The target is an ASCH domain-containing protein from Bacteroidaceae.

Target sequence: MEKKKVVLMLSKAFPKRMSNAGEPTNFAEKLSSGEKKHTIRANLAWWQKKAELINSGKAYLSIRQWEGMPYRSKQIEIARFDKISIQPLIIGDAESWKEDVCQVWDNESQRFKMSKLSEVAQNDGLPFDVFKEWFLPYDNSQTMAIVHFTEFKY

Starting minibinder sequence: QDFFDYFDFENPYFEEFLEQYLQEYLGDDGEDIDDLSDEEQYRFFRKAYRKFLKAMEKNPTFARFP

The predicted pose of the binder on its target:
């Protein structure tokens, strides 16, 4: 009996809203080299639930990319993970970005602690300026999920 | 017009919603979008978009971008 799959899609090219639209993200290569240690998703509760399912051995994380146009081509699996972790993240407002700070949940102390937003960007596989442009349209006051592919944690 | 012209692919919440909705729609048996006929795919995207619009109404933060 096959394990269930939890699919996570990584973009192959930067979205049209960005100044580098259409350029390759190189996320598959960065994932393979260990440069991209995690991704960030808005729906924290959903990913916490999926992480429980994966870590219980009932499912695995399937990292995929569209071969061509999204929803008009096949998905290609580029990695699998049998264990992931979730860290709540608040990216913060313009002042936080200016000061190079964000808040990451520390499970040991059960509170948010300060982290460098530029470090989060680097581990997400993005130059800091590109990361800021990527997340500009989000509600960055709300808690999001860092989805860790490796043992690294903040 | 192409029916894909109705979808707001510039909204990162819609992309993430589709990622999650696809998995809920196809179930836990590991089916993927390629197992759907063209008619089923069309119905899937219409349903996903309608559900996304309802989610946007309940969560007004999706309506604002910094």
């Amino acid at each position: 009996m096959e394990k269930k799959k939890v699919v996570l899609m990584l973009s192959k090219a930067f979205p049209k809203r960005m100044s580098n639209a259409g350029e390759p993200t190189n996320f598959a290569e960065k994932l393979s080299s260990g440069e991209k240690k995690h991704t960030i998703r808005a729906n924290l509760a959903w990913w916490q639930k999926k992480a429980e399912l994966i870590n219980s051995g009932k499912a695995y994380l399937s990292i995929r990319q569209w071969e061509g146009m999204p929803y008009r081509s096949k998905q290609i699996e580029i990695a699998r993970f049998d264990k992931i972790s979730i860290q709540p993240l608040i990216i913060g407002d313009a002042e936080s970005w200016k000061e190079d700070v964000c808040q990451v949940w520390d499970n040991e102390s059960q509170r948010f602690k300060m982290s460098k937003l530029s470090e989060v960007a680097q581990n997400d596989g993005l130059p800091f300026d590109v990361f800021k442009e990527w997340f500009l349209p989000y509600d960055n006051s709300q808690t999001m999920a860092i989805v860790h592919f490796t043992e690294f944690k903040y | 017009q192409d029916f894909f012209d109705y979808f707001d692919f510039e909204n990162p919440y819609f992309e993430e919603f589709l990622e999650q909705y696809l998995q809920e729609y196809l179930g836990d048996d590991g089916e993927d979008i390629d197992d759907l006929s063209d008619e089923e795919q069309y119905r899937f995207f219409r349903k996903a978009y309608r559900k996304f619009l309802k989610a946007m109404e309940k969560n007004p933060t999706f309506a604002r971008f910094p």

All structures and binding effects described here are computed predictions, not measurements.

The first mutant combines Q20W, Q23I and G30W. In the starting binder's second helix, Gln20 hydrogen-bonds to target Asn43 and Gln23 to the backbone of target Val7, and both rest against target Trp46; the binder's loop residue Gly30 has no steady contact. The mutant is predicted to bind far worse than the starting design, which remains the baseline. It cannot be placed reliably on the target. Lost hydrogen bonds may contribute, but the mutations' effects cannot be separated.

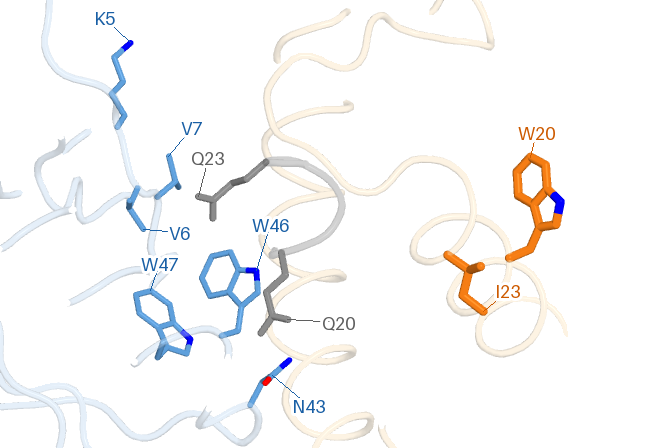
Q20W and Q23I overlaid on the earlier pose near target Val7, Asn43 and Trp46, with old side chains gray, new ones orange and target residues blue. Only one of the repeated predictions is pictured each time, with dashes for its possible hydrogen bonds; the text follows the consensus of the predictions, so the two can differ.

E24A shortens a second-helix glutamate that only grazes target Trp46. Against the baseline, it is expected to lose on binding. No dependable complex emerges, and so light an original contact does not explain the loss.

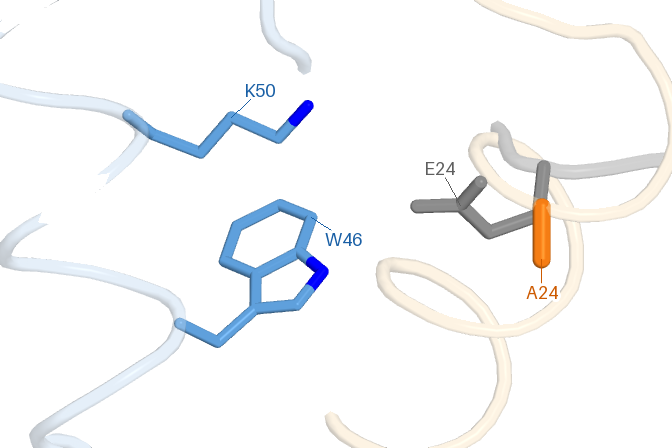
E24A beside target Trp46 and Lys50.

F4E, P12G and F65L replace residues that lie against the target: Phe4 at Arg72, Pro12 at Pro137 and Tyr138, and Phe65 at Pro137. By the model's reckoning, this mutant is a far weaker binder than the baseline. Its placement is uncertain, and the combined loss of nonpolar surface is one possible cause.

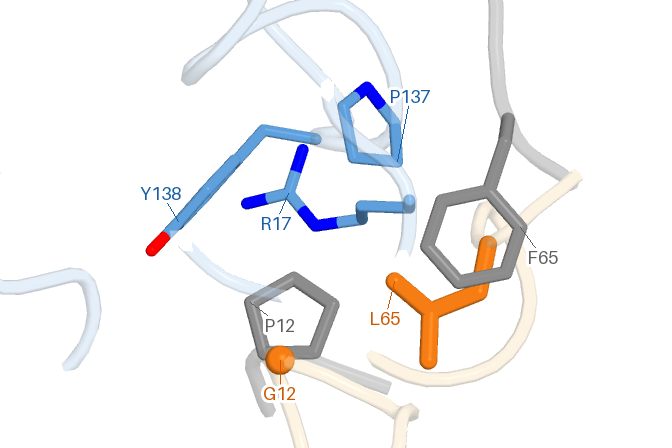
F65L and P12G overlaid on the earlier pose near target Pro137 and Tyr138.

P12N changes only the proline, which meets target Pro137 and Tyr138 near the start of the second helix. The mutant is predicted to bind far worse and has no well-defined bound position. The rigid ring probably both fits this nonpolar patch and shapes the helix, which neither asparagine nor glycine would reproduce.

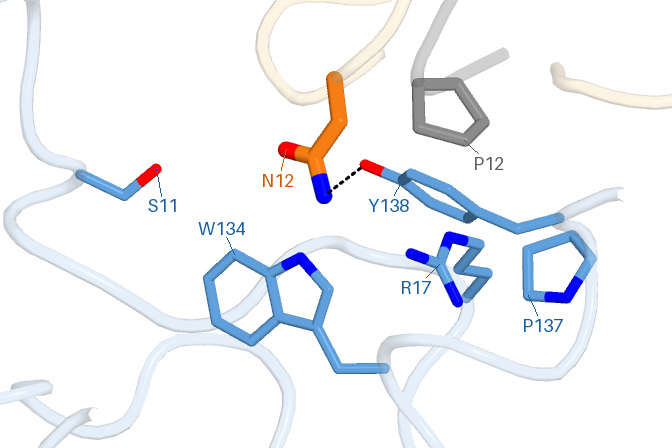
P12N near target Trp134, Pro137 and Tyr138.

E19S removes a second-helix carboxylate that forms a salt bridge with target Arg41 and a hydrogen bond with the backbone of target Met9. It loses heavily to the baseline on predicted binding. No reliable arrangement is found; serine is uncharged and presumably too short to reach these partners.

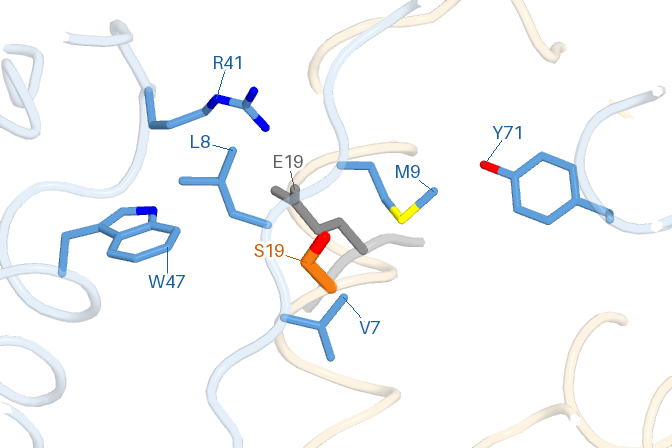
E19S near target Met9 and Arg41.

The next mutant carries Q20R, F45L and P66A. Binder Gln20 contacts target Asn43 and Trp46, Phe45 in the third helix leans on target Tyr71, and the terminal Pro66 has no lasting contact. The model rates it a far weaker binder than the baseline. With no trustworthy structure, the loss cannot be assigned to any one mutation.

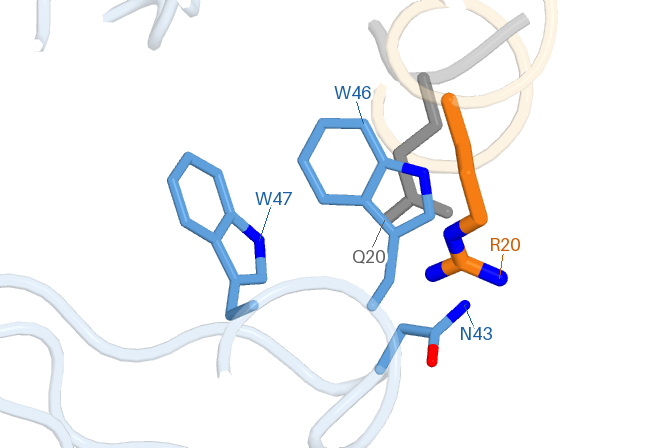
Q20R overlaid on the earlier pose near target Asn43 and Trp46.

E10Y, L18I and Q23I alter a loop glutamate that brushes target Arg17, a second-helix leucine against target Tyr71, and the glutamine at target Val7 and Trp46. The mutant is predicted to bind worse. Its contacts are unresolved, although an isoleucine side chain cannot supply the glutamine's hydrogen bond.

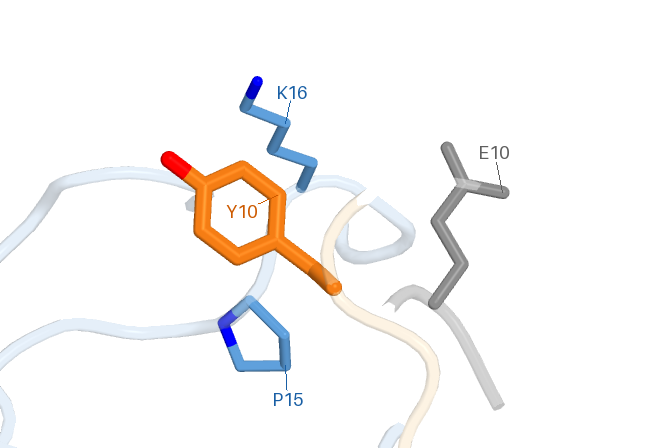
E10Y overlaid on the earlier pose near target Pro15 and Lys16.

Q23M alone exchanges the amide that bonds to the backbone of target Val7 for a nonpolar side chain of similar length. Against the baseline, it is expected to lose by a wide margin. The bound position is again uncertain. Because size changes little, the result suggests that hydrogen bonding matters here.

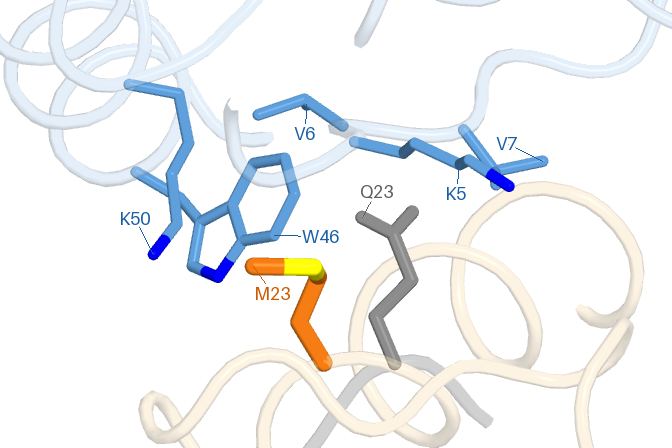
Q23M near target Val6, Val7 and Trp46.

E19K reverses the charge of the glutamate that engages target Met9 and Arg41. The mutant is modelled as a far weaker binder than the baseline. No convincing complex results, plausibly because lysine would repel the arginine that glutamate attracts.

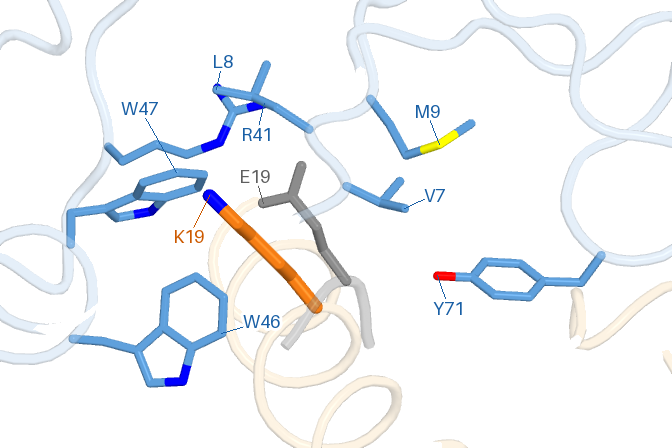
E19K overlaid on the earlier pose near target Met9 and Arg41.

D34N neutralizes a loop aspartate lying against target Lys74. The mutant is predicted to bind far better and becomes the baseline. The backbone of Asn34 hydrogen-bonds to target Lys74, and its side chain to the backbone of target Gln75. The binder also shifts: Gln23 gains a bond to the backbone of target Lys5 and Glu24 a salt bridge with target Lys50, while Ile33 leaves target Trp66. Unlike a carboxylate, an amide can donate a hydrogen bond, which probably helps anchor this loop.

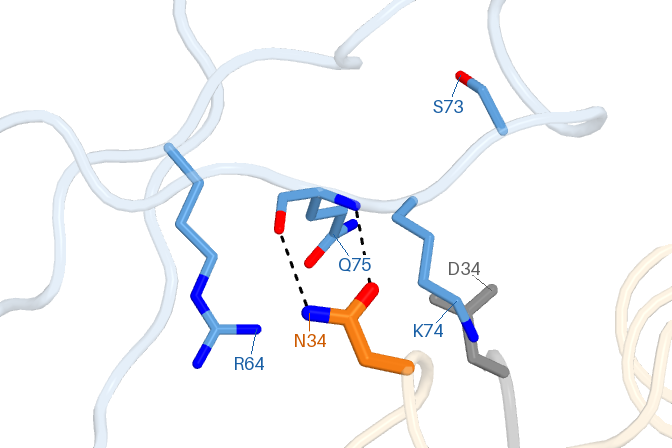
D34N near target Lys74 and Gln75.

F45V, made with Asn34 now in place, shrinks the third-helix side chain that meets target Tyr71. Against the baseline, it roughly ties on predicted binding and is not kept. Valine still reaches the tyrosine, suggesting that an aromatic ring is unnecessary here.

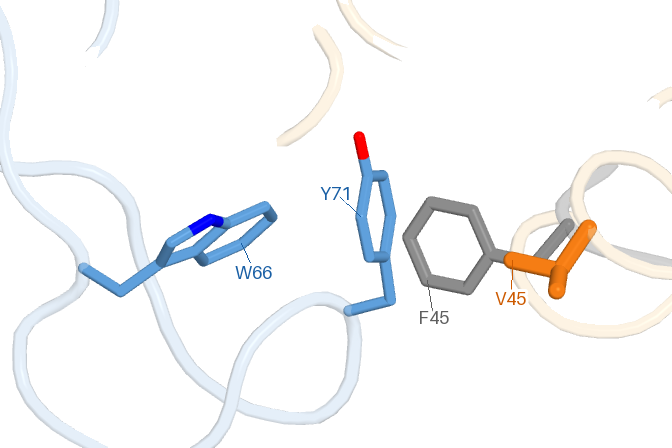
F45V beside target Trp66 and Tyr71.

Q23R, R64K and F65L come together. Binder Gln23 bonds to the target backbone at Lys5 and Val7, while binder Arg64 and Phe65, in the terminal loop, contact target Asn43. By the model's reckoning, the mutant binds far more weakly than the baseline. Lys64 gains a salt bridge with target Asp139, but Leu65 only skims target Pro137. Arg23 loses the bond to target Val7 and brings positive charge close to target Lys4 and Lys50, which may account for part of the loss.

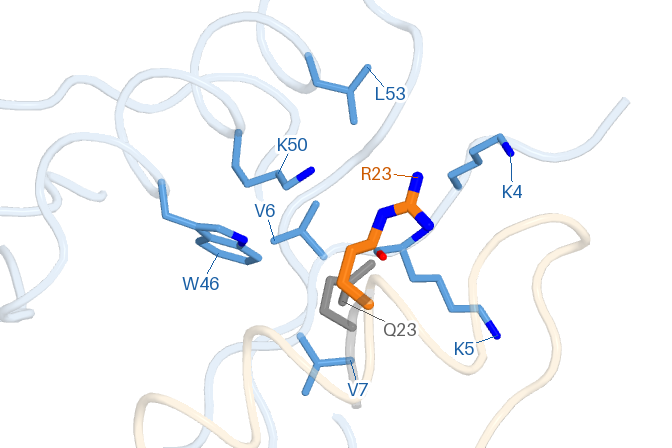
Q23R near target Lys4, Trp46 and Lys50.

G27E adds a side chain at the end of the second helix, where glycine scarcely meets target Lys5. The mutant is predicted to bind about as well as the baseline and is not carried forward. Glu27 forms a salt bridge with that lysine and touches target Val7, so the contacts do not explain the lack of gain.

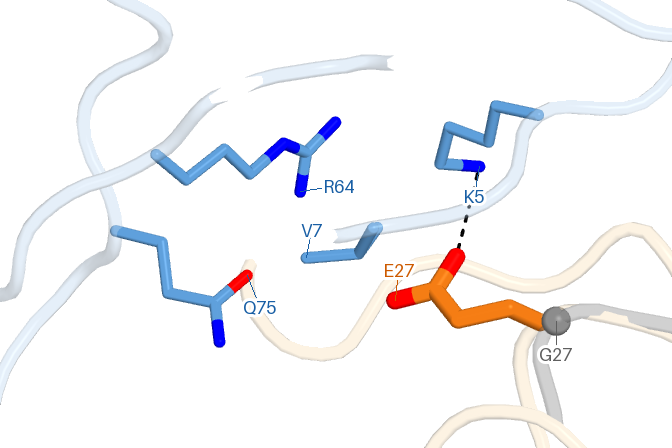
G27E near target Lys5 and Val7.

L18A trims the second-helix leucine resting on target Tyr71. It is expected to roughly tie with the baseline, which stays unchanged. Alanine keeps the contact and binder Phe14 also reaches the tyrosine, perhaps compensating for the lost bulk.

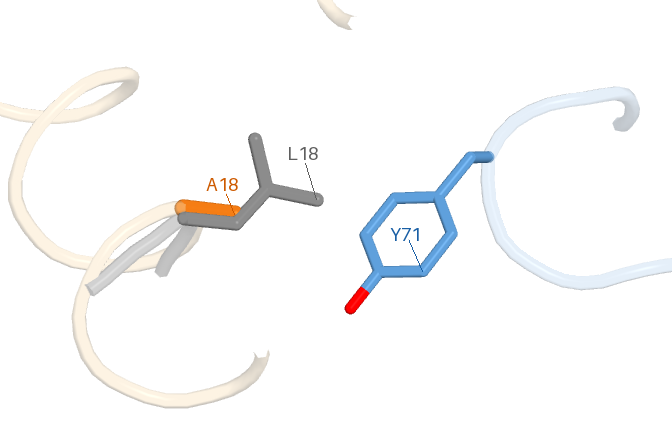
L18A beside target Tyr71.

E19F, D28E and D32N alter the glutamate at target Met9 and Arg41 along with two loop aspartates. Asp28 contacts target Lys4 and Lys50, and Asp32 pairs with target Lys5 and Arg64. The model makes this mutant a far weaker binder than the baseline. It has no reliable placement, and the outcome is consistent with earlier Glu19 replacements, though the loop mutations may contribute.

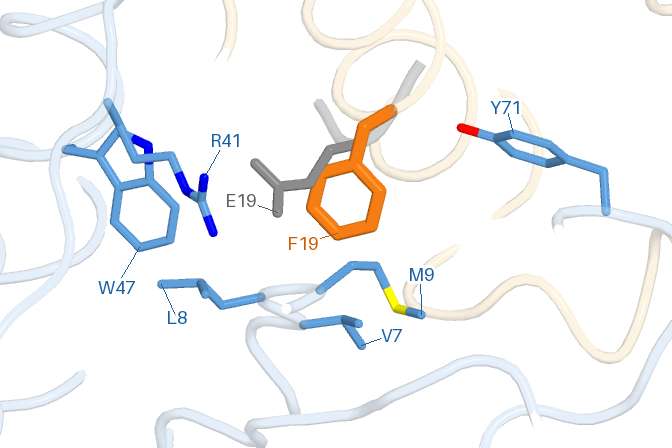
E19F near target Met9 and Arg41.

F7A, E19L and F45L replace the same glutamate and two phenylalanines that touch target Tyr71. The mutant is predicted to bind far worse. Ala7, in a loop, loses steady contact, while Leu45 stays on the tyrosine. Leu19 sits against target Val7 and Met9 without the salt bridge or hydrogen bond, suggesting that nonpolar contact is a poor substitute.

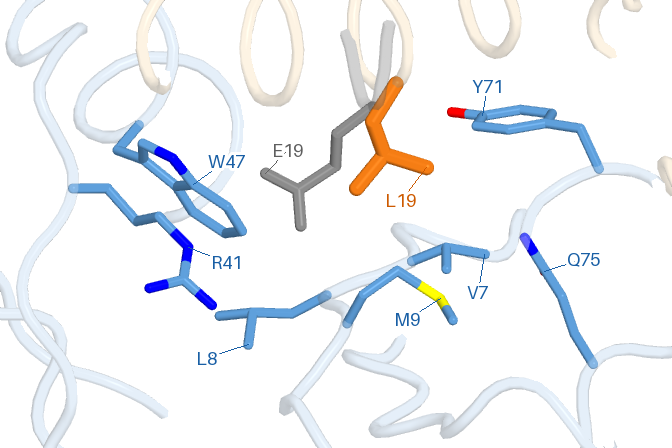
E19L near target Val7, Met9 and Arg41.

E10N, E19N and Q23E each change a side chain bonded to the target backbone: Glu10 at Arg17, Glu19 at Met9, and Gln23 at Lys5 and Val7. Against the baseline, the mutant loses heavily on computed binding. The binder shifts, with Asn10 bonding to target Ser11, Asn19 touching target Trp46 and Glu23 pairing with target Lys50. These new contacts apparently fail to replace the backbone bonds.

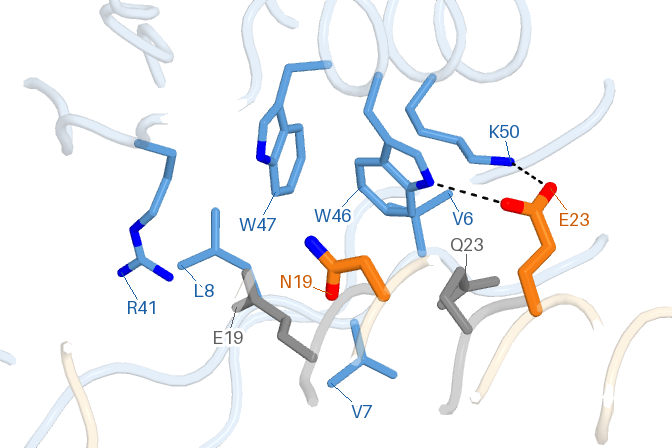
Q23E and E19N near target Arg41, Trp46 and Lys50.

D2Q, D28Q and N34Y affect the first-helix aspartate paired with target Arg72, the loop aspartate paired with target Lys50, and the asparagine bonded to target Lys74 and Gln75. The mutant is modelled as a weaker binder than the baseline. In a shifted pose, Gln2 has no stable partner, Gln28 bonds to the backbone of target Lys5, and Tyr34 lies along target Arg72 to Lys74 without hydrogen bonds. Both the lost salt bridges and the lost loop anchor may matter.

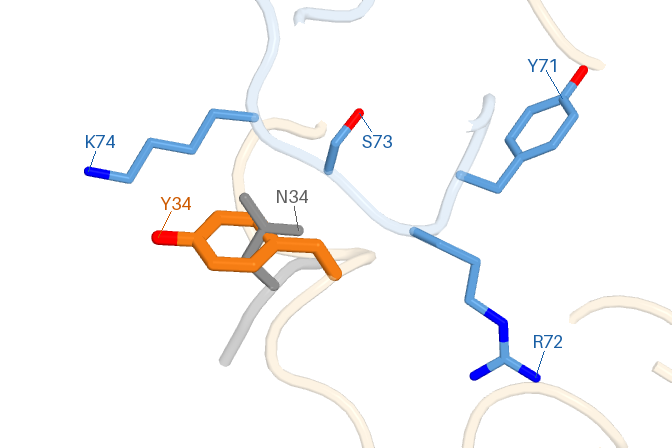
N34Y near target Arg72, Ser73 and Lys74, with the old binder overlaid on the new pose.

F4L, Q20Y and Q23T replace the phenylalanine against target Arg72, the glutamine at target Asn43 and Trp46, and the glutamine bonded to target Lys5 and Val7. The mutant is predicted to bind better and becomes the baseline. Leu4 touches target Tyr71 as well as Arg72, and Tyr20 lies against target Trp46. Thr23 keeps the bond to the backbone of target Val7, while its own backbone bonds to target Lys4. The hydroxyl plausibly does what methionine and isoleucine cannot, but no single mutation can be credited.

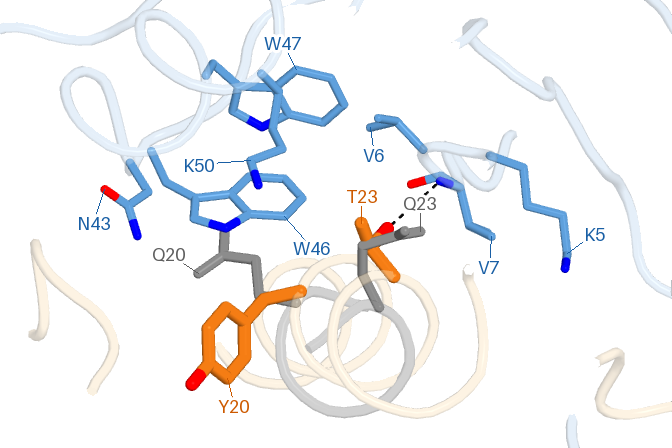
Q23T and Q20Y near target Val7, Asn43 and Trp46.

This mutant is the best design overall, carrying F4L, Q20Y, Q23T and D34N, and is predicted to bind far better than the starting design.

Final sequence: QDFLDYFDFENPYFEEFLEYYLTEYLGDDGEDINDLSDEEQYRFFRKAYRKFLKAMEKNPTFARFP

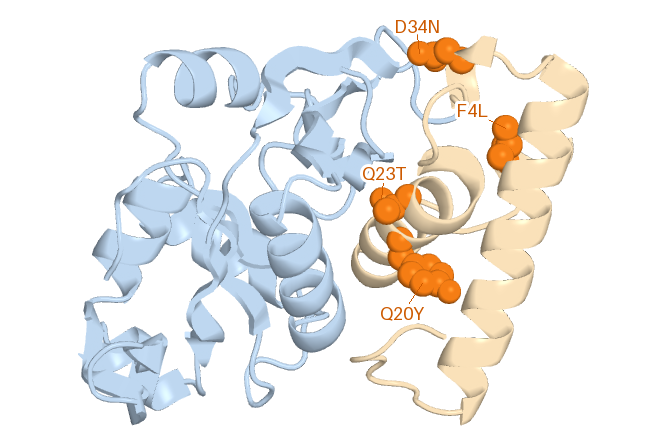
The final complex, with the target pale blue, the binder pale orange and side chains that differ from the start as orange spheres.

The predictions favor a binder that hydrogen-bonds to the target's backbone, with its second helix carrying much of the interface. Single mutations support glutamate at position 19 for target Met9 and Arg41, proline at 12 for target Pro137 and Tyr138, and asparagine at 34 for target Lys74 and Gln75. Glutamate is also preferred to alanine at 24, where it finally pairs with target Lys50. Position 23 appears to need a neutral polar side chain that bonds to target Val7, and tyrosine at 20 is accommodated against target Trp46. Around target Tyr71, binder positions 18 and 45 each tolerate a smaller nonpolar residue. The predictions disfavor replacing binder Glu19 or Pro12, placing a nonpolar side chain at 23 and, less certainly, placing a charge there.